The surface this antibody fragment covers is a short helical stretch and the loops beside it, on a DUF2635 domain-containing protein from Sphingomonas. The helical part displays a tryptophan, arginines, an asparagine and an aspartate, while a neighboring loop adds a histidine and a proline.

The target sequence: MSDRRFIKPAPGLSVHDPETGRPLVPQGRGVAWNSWWQRRWNDRDVIATTEAEIAAAEKAAEKAAAKAATKPAEGSTEQ

The starting Fv: VH: QVQLKQSGPGLVQPGGSLSITCTVSGFPLEKISMHWVRQSPGKGLEWLGVIYINGIPEYNTPFTSRLSINKDNSKSQVFFKMNSLQSNDTAIYYCARERRGAFSGLAYWGQGTLVTVSA VL: DIQMTQSPVILSVSPGERVSFSCRASQSVFIDLHWYQQRTNGSPRLLIKYASTKESGIPSRFSGSGSGTDFTLSINSVESEDIADYYCQQNFNYALTFGAGTKLELK

Modelled complex:
């Protein structure tokens, strides 16, 4: 097992993700733990989450997208 | 209006100890990390360590055995202690902090404490 | 540790000239690179954060660029108050490290 931890940005912060070159996604992701993430953790820039919570957030996003696609009258779809 | 004011001794005997207090005003200490950096002719600017918001210190590897950083949020003070000083520890010692938020650089610096180690 | 190499050691320019300071990292630091000015008898002063973002109160003549390993600080029209030492610093990895500095002087 690698030392992977599941983290997300603390509320109201945008946290640079060096692996992607973009801000860490709001729902979080699993990261290979290193000194870079340890610093963000110690300064409370990131907070813990779980693989299950991330999966639930992704599933909720899929459900919201599906609901939005069926919300238009007459059953029209955007794709 | 954020200020970092340093205290501590200016002259240390070889093998002696250095204690510097960095007092923070204009911003709550419990919401910032505090770094320590020294500047010497031989090694330039050298990062010594940090005390993070959560109170955990991290030290640069060469200093781990002789450096201690602590803080008291209620007094807005950070305490820097280094033991076993030798002549090559002669330097200006600074406390410095980032702005609130990630990756902001060291936006505020103390006035520096000149520390001279001589026999 | 990530080594920061600054060049040149000394820049001598006339007032009003454009000047550029070079900083190179021994491995990628992405944009976690910051620039400082230090005047004689002063503490370091943050100029540029995240390679290119000016700190509040920094004159518009200062700019920063670069990412990864190669970074540049520029002053587009040097003024006498800019006489100082300039340092780059990375905070991407473990031990924060500084370059050895570039001295700016006027002819």
């Amino acid at each position: 097992m690698s030392d992977r931890r599941f983290i997300k940005p603390a509320p109201g912060l945008s946290v640079h993700d060096p692996e992607t070159g973009r801000p860490l996604v709001p729902q979080g992701r699993g990261v290979a733990w290193n000194s870079w993430w340890q610093r963000r953790w110690n300064d409370r820039d990131v907070i813990a989450t779980t693989e299950a919570e991330i999966a639930a957030a992704e599933k909720a996003a899929e459900k919201a997208a599906a609901k939005a696609a069926t919300k238009p009258a007459e059953g029209s779809t955007e794709q | 209006q954020v200020q970092l004011k340093q205290s501590g001794p200016g002259l240390v005997q070889p093998g002696g100890s250095l204690s510097i207090t960095c007092t923070v005003s204009g911003f709550p200490l419990e919401k910032i990390s505090m770094h320590w950096v020294r500047q010497s002719p031989g090694k330039g600017l050298e990062w010594l360590g940090v005390i993070y918001i959560n109170g955990i210190p991290e030290y640069n590897t060469p200093f781990t055995s002789r450096l201690s950083i602590n803080k008291d949020n209620s007094k807005s003070q950070v305490f820097f202690k280094m033991n076993s000083l030798q002549s090559n520890d002669t330097a200006i010692y600074y406390c410095a902090r980032e702005r609130r938020g990630a990756f902001s650089g060291l936006a505020y610096w103390g006035q520096g404490t000149l520390v001279t180690v001589s026999a | 540790d990530i080594q920061m190499t600054q060049s040149p050691v000394i820049l001598s320019v006339s007032p009003g000239e454009r000047v550029s300071f070079s900083c190179r990292a021994s491995q990628s630091v992405f944009i976690d690179l910051h620039w400082y000015q230090q005047r004689t008898n002063g503490s370091p002063r943050l100029l540029i954060k995240y390679a290119s973002t000016k700190e509040s109160g920094i004159p518009s003549r200062f700019s920063g660029s670069g990412s990864g390993t190669d970074f540049t600080l520029s002053i587009n029209s040097v003024e006498s108050e800019d006489i100082a030492d300039y340092y780059c610093q990375q905070n991407f990895n473990y031990a924060l490290t500084f370059g050895a500095g570039t001295k700016l002087e006027l002819k």

Binder residues are labeled VH or VL and numbered sequentially along each chain, and residues without a chain label belong to the target. Every structure and outcome here is a computed prediction, untested at the bench.

At the start, CDR-H2 lies against R39, N42, D43 and R44, CDR-H3 rests on W36 and R40, and CDR-L3 reaches P18, S35 and R39. Each variant is built on the best design so far and compared with it.

The first variant combines VH I53->V in CDR-H2 with VH A102->S in CDR-H3, and predicted binding is stronger. Valine keeps isoleucine's backbone hydrogen bond to D43 and its packing on D43 and R44. The alanine only grazed R40 and D45, whereas serine lies against S14 and V15, hydrogen bonding to the S14 backbone through both its own backbone and its hydroxyl. That new attachment is a plausible source of the gain, though neither substitution is tried alone. Both carry forward.

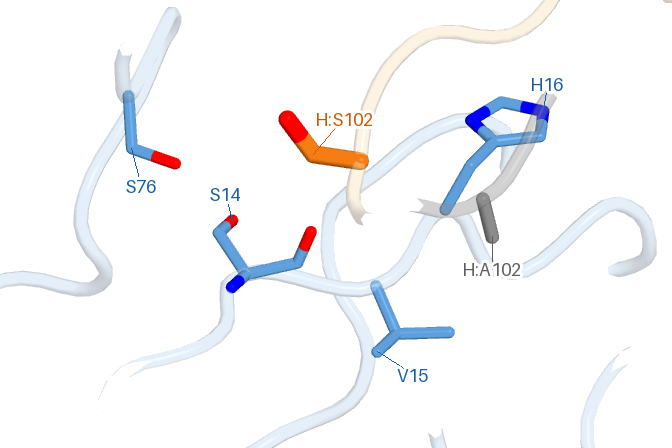
VH A102->S near S14, V15 and H16, with the old binder laid onto the new pose, the old side chain gray, the new one orange and target residues blue. These views use one predicted model apiece and draw its polar contacts as dashes; the discussion ignores those that don't recur across predictions.

With VH N54->F in CDR-H2, predicted binding is far weaker. The asparagine packs against N42 and hydrogen bonds to it through both backbone and side chain. With phenylalanine, the model cannot place the binder reliably. A bulky ring with no hydrogen-bonding groups probably suits this polar spot poorly.

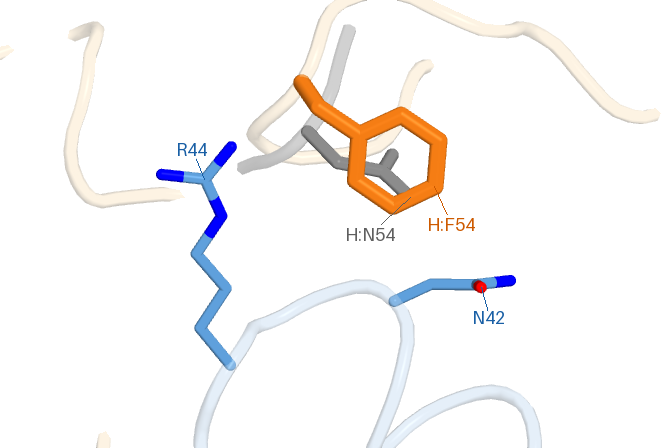
VH N54->F beside N42 and R44.

VH S33->D, in CDR-H1, is predicted to bind much more weakly. The serine hydrogen bonds to D43, and the aspartate variant yields no trustworthy pose. The likely trouble is that a hydrogen bond donor becomes a negative charge facing another negative charge.

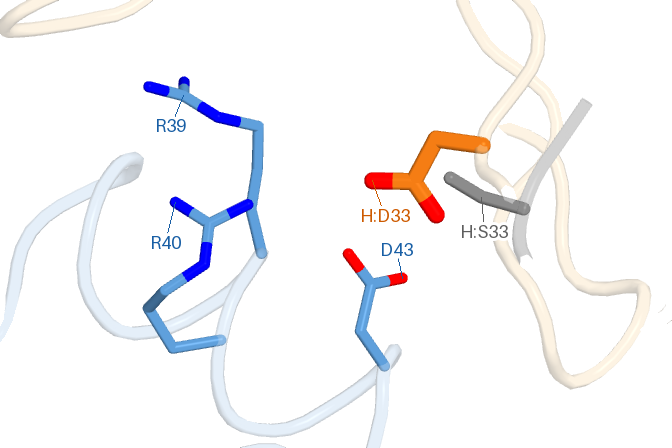
VH S33->D with R39, R40 and D43.

Pairing VL N91->I with VL F92->W in CDR-L3 leaves predicted binding about the same. Isoleucine packs on W36 but loses the backbone hydrogen bond to R39. Tryptophan only brushes P18, W36 and R39, where phenylalanine sat against P18. Elsewhere, CDR-H3 gains hydrogen bonds to the backbone of V15, H16 and D43, so gains and losses may cancel. The pair is not kept.

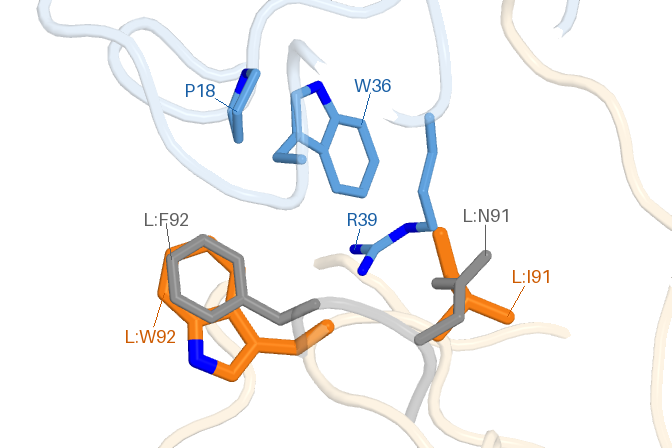
VL N91->I and F92->W among P18, W36 and R39.

Substituting VH R100->T in CDR-H3 weakens predicted binding. The arginine packs on L13, hydrogen bonds to the R44 backbone and forms a salt bridge with D45. Threonine, short and neutral, gives these up for a backbone hydrogen bond with Q79, which apparently does not compensate.

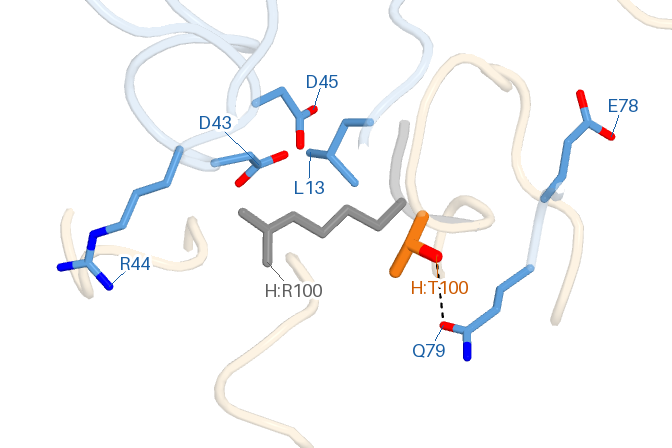
VH R100->T with L13, R44, D45 and Q79.

The variant carrying VL Y94->L in CDR-L3 is predicted to bind more tightly. Both side chains pack on R39, and the one addition is elsewhere, a hydrogen bond from VH R100 to the D43 backbone. Leucine may fit the arginine's aliphatic stem better, but the contacts do not settle the reason. The leucine stays.

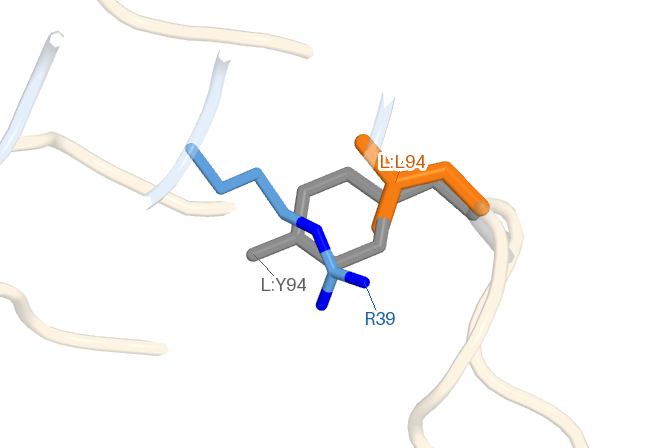
VL Y94->L next to R39.

VH Y52->R in CDR-H2 together with VL Y50->T in CDR-L2 makes predicted binding far weaker. The arginine still packs on R39 and N42 and adds a salt bridge to D43, but it brings positive charge close to R39 and R40, and VH S33 loses its hydrogen bond to D43. Threonine, meanwhile, gives up the tyrosine's contact with H16. Repulsion, lost packing or both could be responsible.

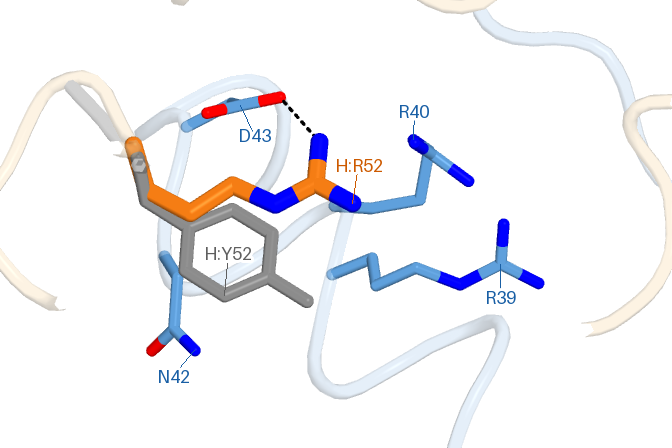
VH Y52->R with R39, R40, N42 and D43.

For VH Y52->G on its own, predicted binding is also much weaker. Glycine removes the ring that lies against R39 and N42, and no dependable pose emerges. Alongside the arginine variant, this suggests that the position needs a large, uncharged side chain.

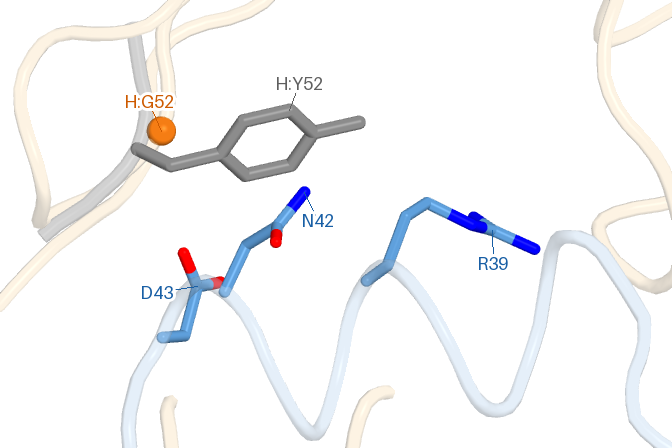
VH Y52->G by R39, N42 and D43.

Combining VL I31->V in CDR-L1 with VL L96->W in CDR-L3 gives weaker predicted binding. Isoleucine packs on H16, while the shorter valine only skims H16 and G21. Tryptophan makes as little contact with R39 as leucine did, despite its bulk. VL D32 gains a hydrogen bond to H16, but VL N93 loses its own to S35. Looser packing may contribute, though the two substitutions cannot be separated.

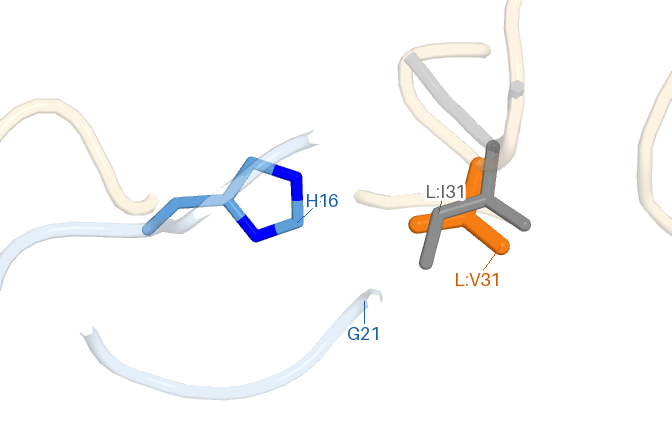
VL I31->V near H16 and G21.

VH Y108->Q, at the end of CDR-H3, makes no real difference to predicted binding. Neither residue holds a lasting contact with the target, which fits a position outside the interface. The tyrosine remains.

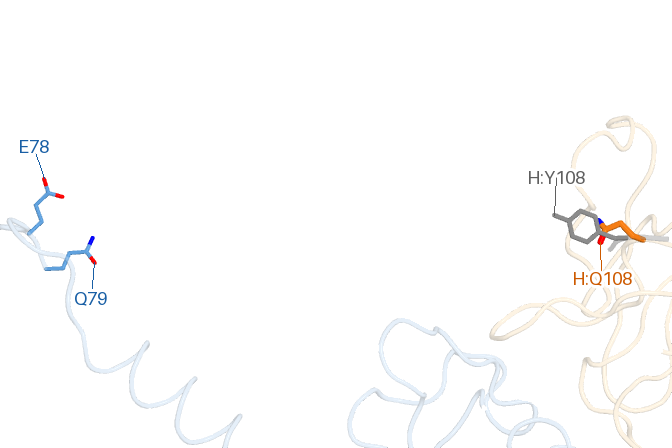
VH Y108->Q with E78 and Q79.

Predicted binding is likewise about level after VH F103->W in CDR-H3. In the best design so far, the phenylalanine packs on R40 and D45. Tryptophan keeps the R40 packing and hydrogen bonds to D45, but the bonds from VH R100 to the D43 backbone and from VL N93 to S35 disappear. It looks like an even trade and is not adopted.

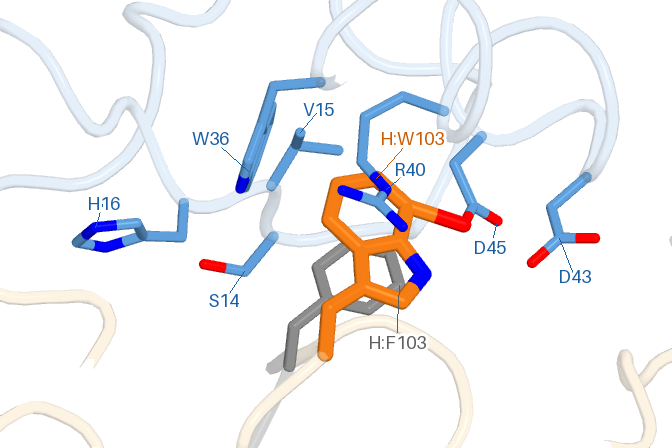
VH F103->W amid W36, R40, D43 and D45.

VH I56->N in CDR-H2 plus VH F103->R is predicted to bind more tightly. Position 56 goes from a faint touch on N42 to no steady contact. The arginine at 103 packs on R40 and D43 and forms salt bridges with D43 and D45. These plausibly outweigh the like charge of nearby R40 and the loss of VH R100's hydrogen bonds to the D43 and R44 backbone, although the arginine is never tested alone. Both substitutions are kept.

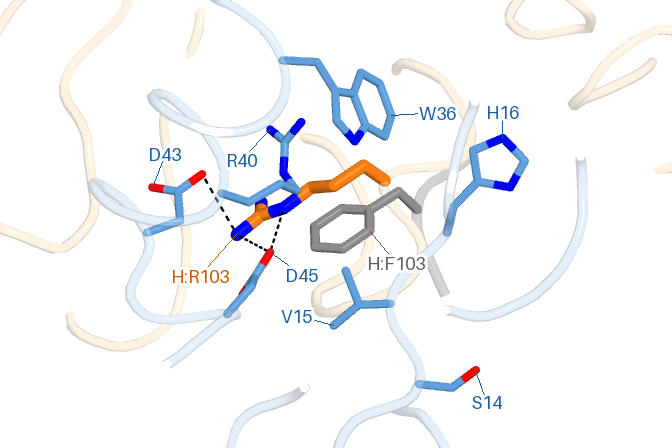
VH F103->R with W36, R40, D43 and D45.

With VL D32->V in CDR-L1, predicted binding is stronger. The aspartate hardly reached W36, whereas valine packs on both P18 and W36. VL Y50 now lies against W36 too, and VL N91 adds a side-chain hydrogen bond to R39. A small hydrophobic group probably suits these rings better than a carboxylate, which prefers water. Valine joins the best design so far.

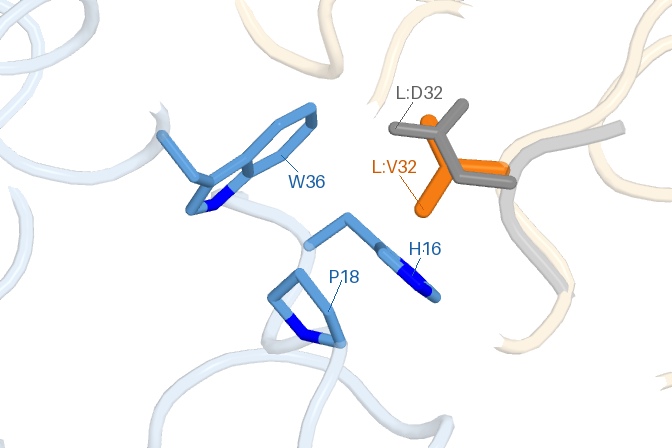
VL D32->V with H16, P18 and W36.

The variant with VL Y50->R and VL L96->P is predicted to bind more weakly. Arginine keeps the tyrosine's contact with H16 but not with W36, while proline packs on R39 more than leucine did. Around R39, the hydrogen bonds from VL N91 and VL F92 vanish, and VH Y52 and VH E58 form a hydrogen bond and a salt bridge instead. Losing the ring on W36 could be the cost, as could a proline reshaping CDR-L3.

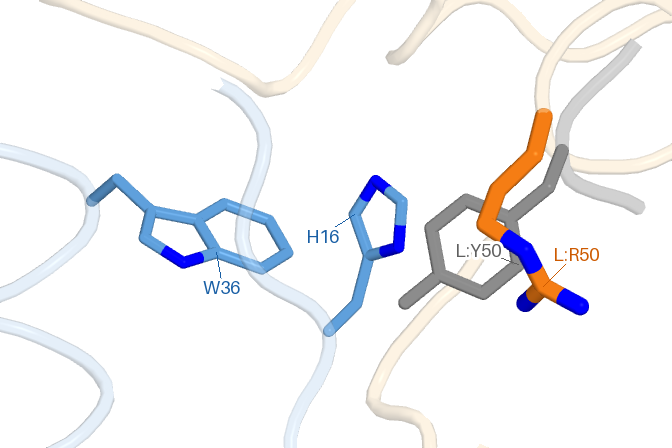
VL Y50->R beside H16 and W36.

VL F30->Y in CDR-L1 with VL N91->E leaves predicted binding essentially unchanged. Tyrosine packs on P18 and E19 just as phenylalanine does. Glutamate retains the backbone hydrogen bond to R39 but loses the side-chain one, and forms no salt bridge despite its complementary charge. Neither is kept.

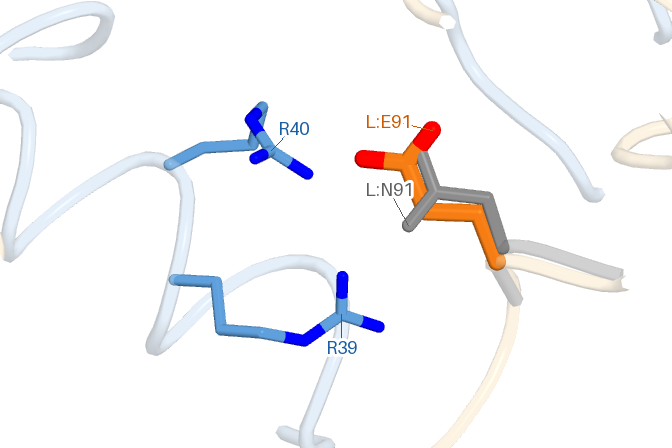
VL N91->E near R39 and R40.

The best design overall carries VH I53->V, I56->N, A102->S and F103->R, with VL D32->V and Y94->L. Its interface is modelled with confidence, and it is predicted to bind far more tightly than the starting Fv.

Its sequence: VH: QVQLKQSGPGLVQPGGSLSITCTVSGFPLEKISMHWVRQSPGKGLEWLGVIYVNGNPEYNTPFTSRLSINKDNSKSQVFFKMNSLQSNDTAIYYCARERRGSRSGLAYWGQGTLVTVSA VL: DIQMTQSPVILSVSPGERVSFSCRASQSVFIVLHWYQQRTNGSPRLLIKYASTKESGIPSRFSGSGSGTDFTLSINSVESEDIADYYCQQNFNLALTFGAGTKLELK

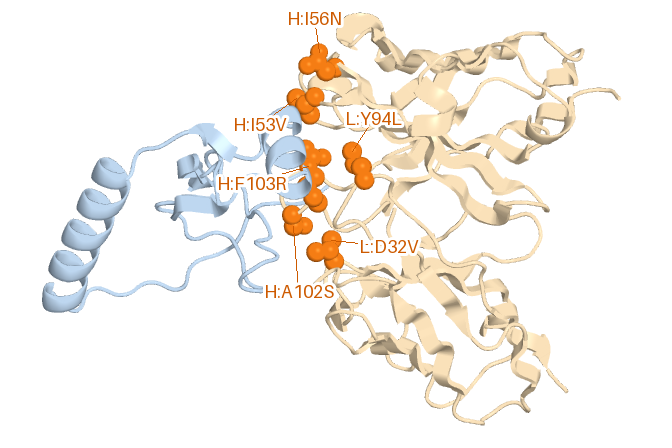
The whole final complex, with the target pale blue, the binder pale orange and side chains that differ from the start as orange spheres.

The predictions favor a binder that treats this surface as a polar side and a ring-rich side. On the polar side, D43 takes hydrogen bonds from a small serine at VH 33 and the backbone of VH 53, while N42 pairs with asparagine at VH 54. A tyrosine at VH 52 covers R39 and N42. In CDR-H3, the favored design has arginine at VH 103 bridging D43 and D45, arginine at VH 100 lying on L13, and serine at VH 102 holding the S14 backbone. This loop also meets E78 and Q79 at the target's tail.

On the other side, H16, P18 and W36 favor hydrophobic and aromatic partners: an aromatic ring at VL 30, isoleucine at VL 31, valine at VL 32, tyrosine at VL 50 and phenylalanine at VL 92. CDR-L3 completes the interface with hydrogen bonds to S35 and R39 and a leucine at VL 94 against R39.

The predictions argue against an acid facing D43 at VH 33, a bulky ring at VH 54, losing the tyrosine at VH 52, shortening VH 100, and a carboxylate at VL 32. Charge needs careful placement, because R39 and R40 sit close to D43 and D45, and a salt bridge to one of those acids does not by itself ensure stronger predicted binding.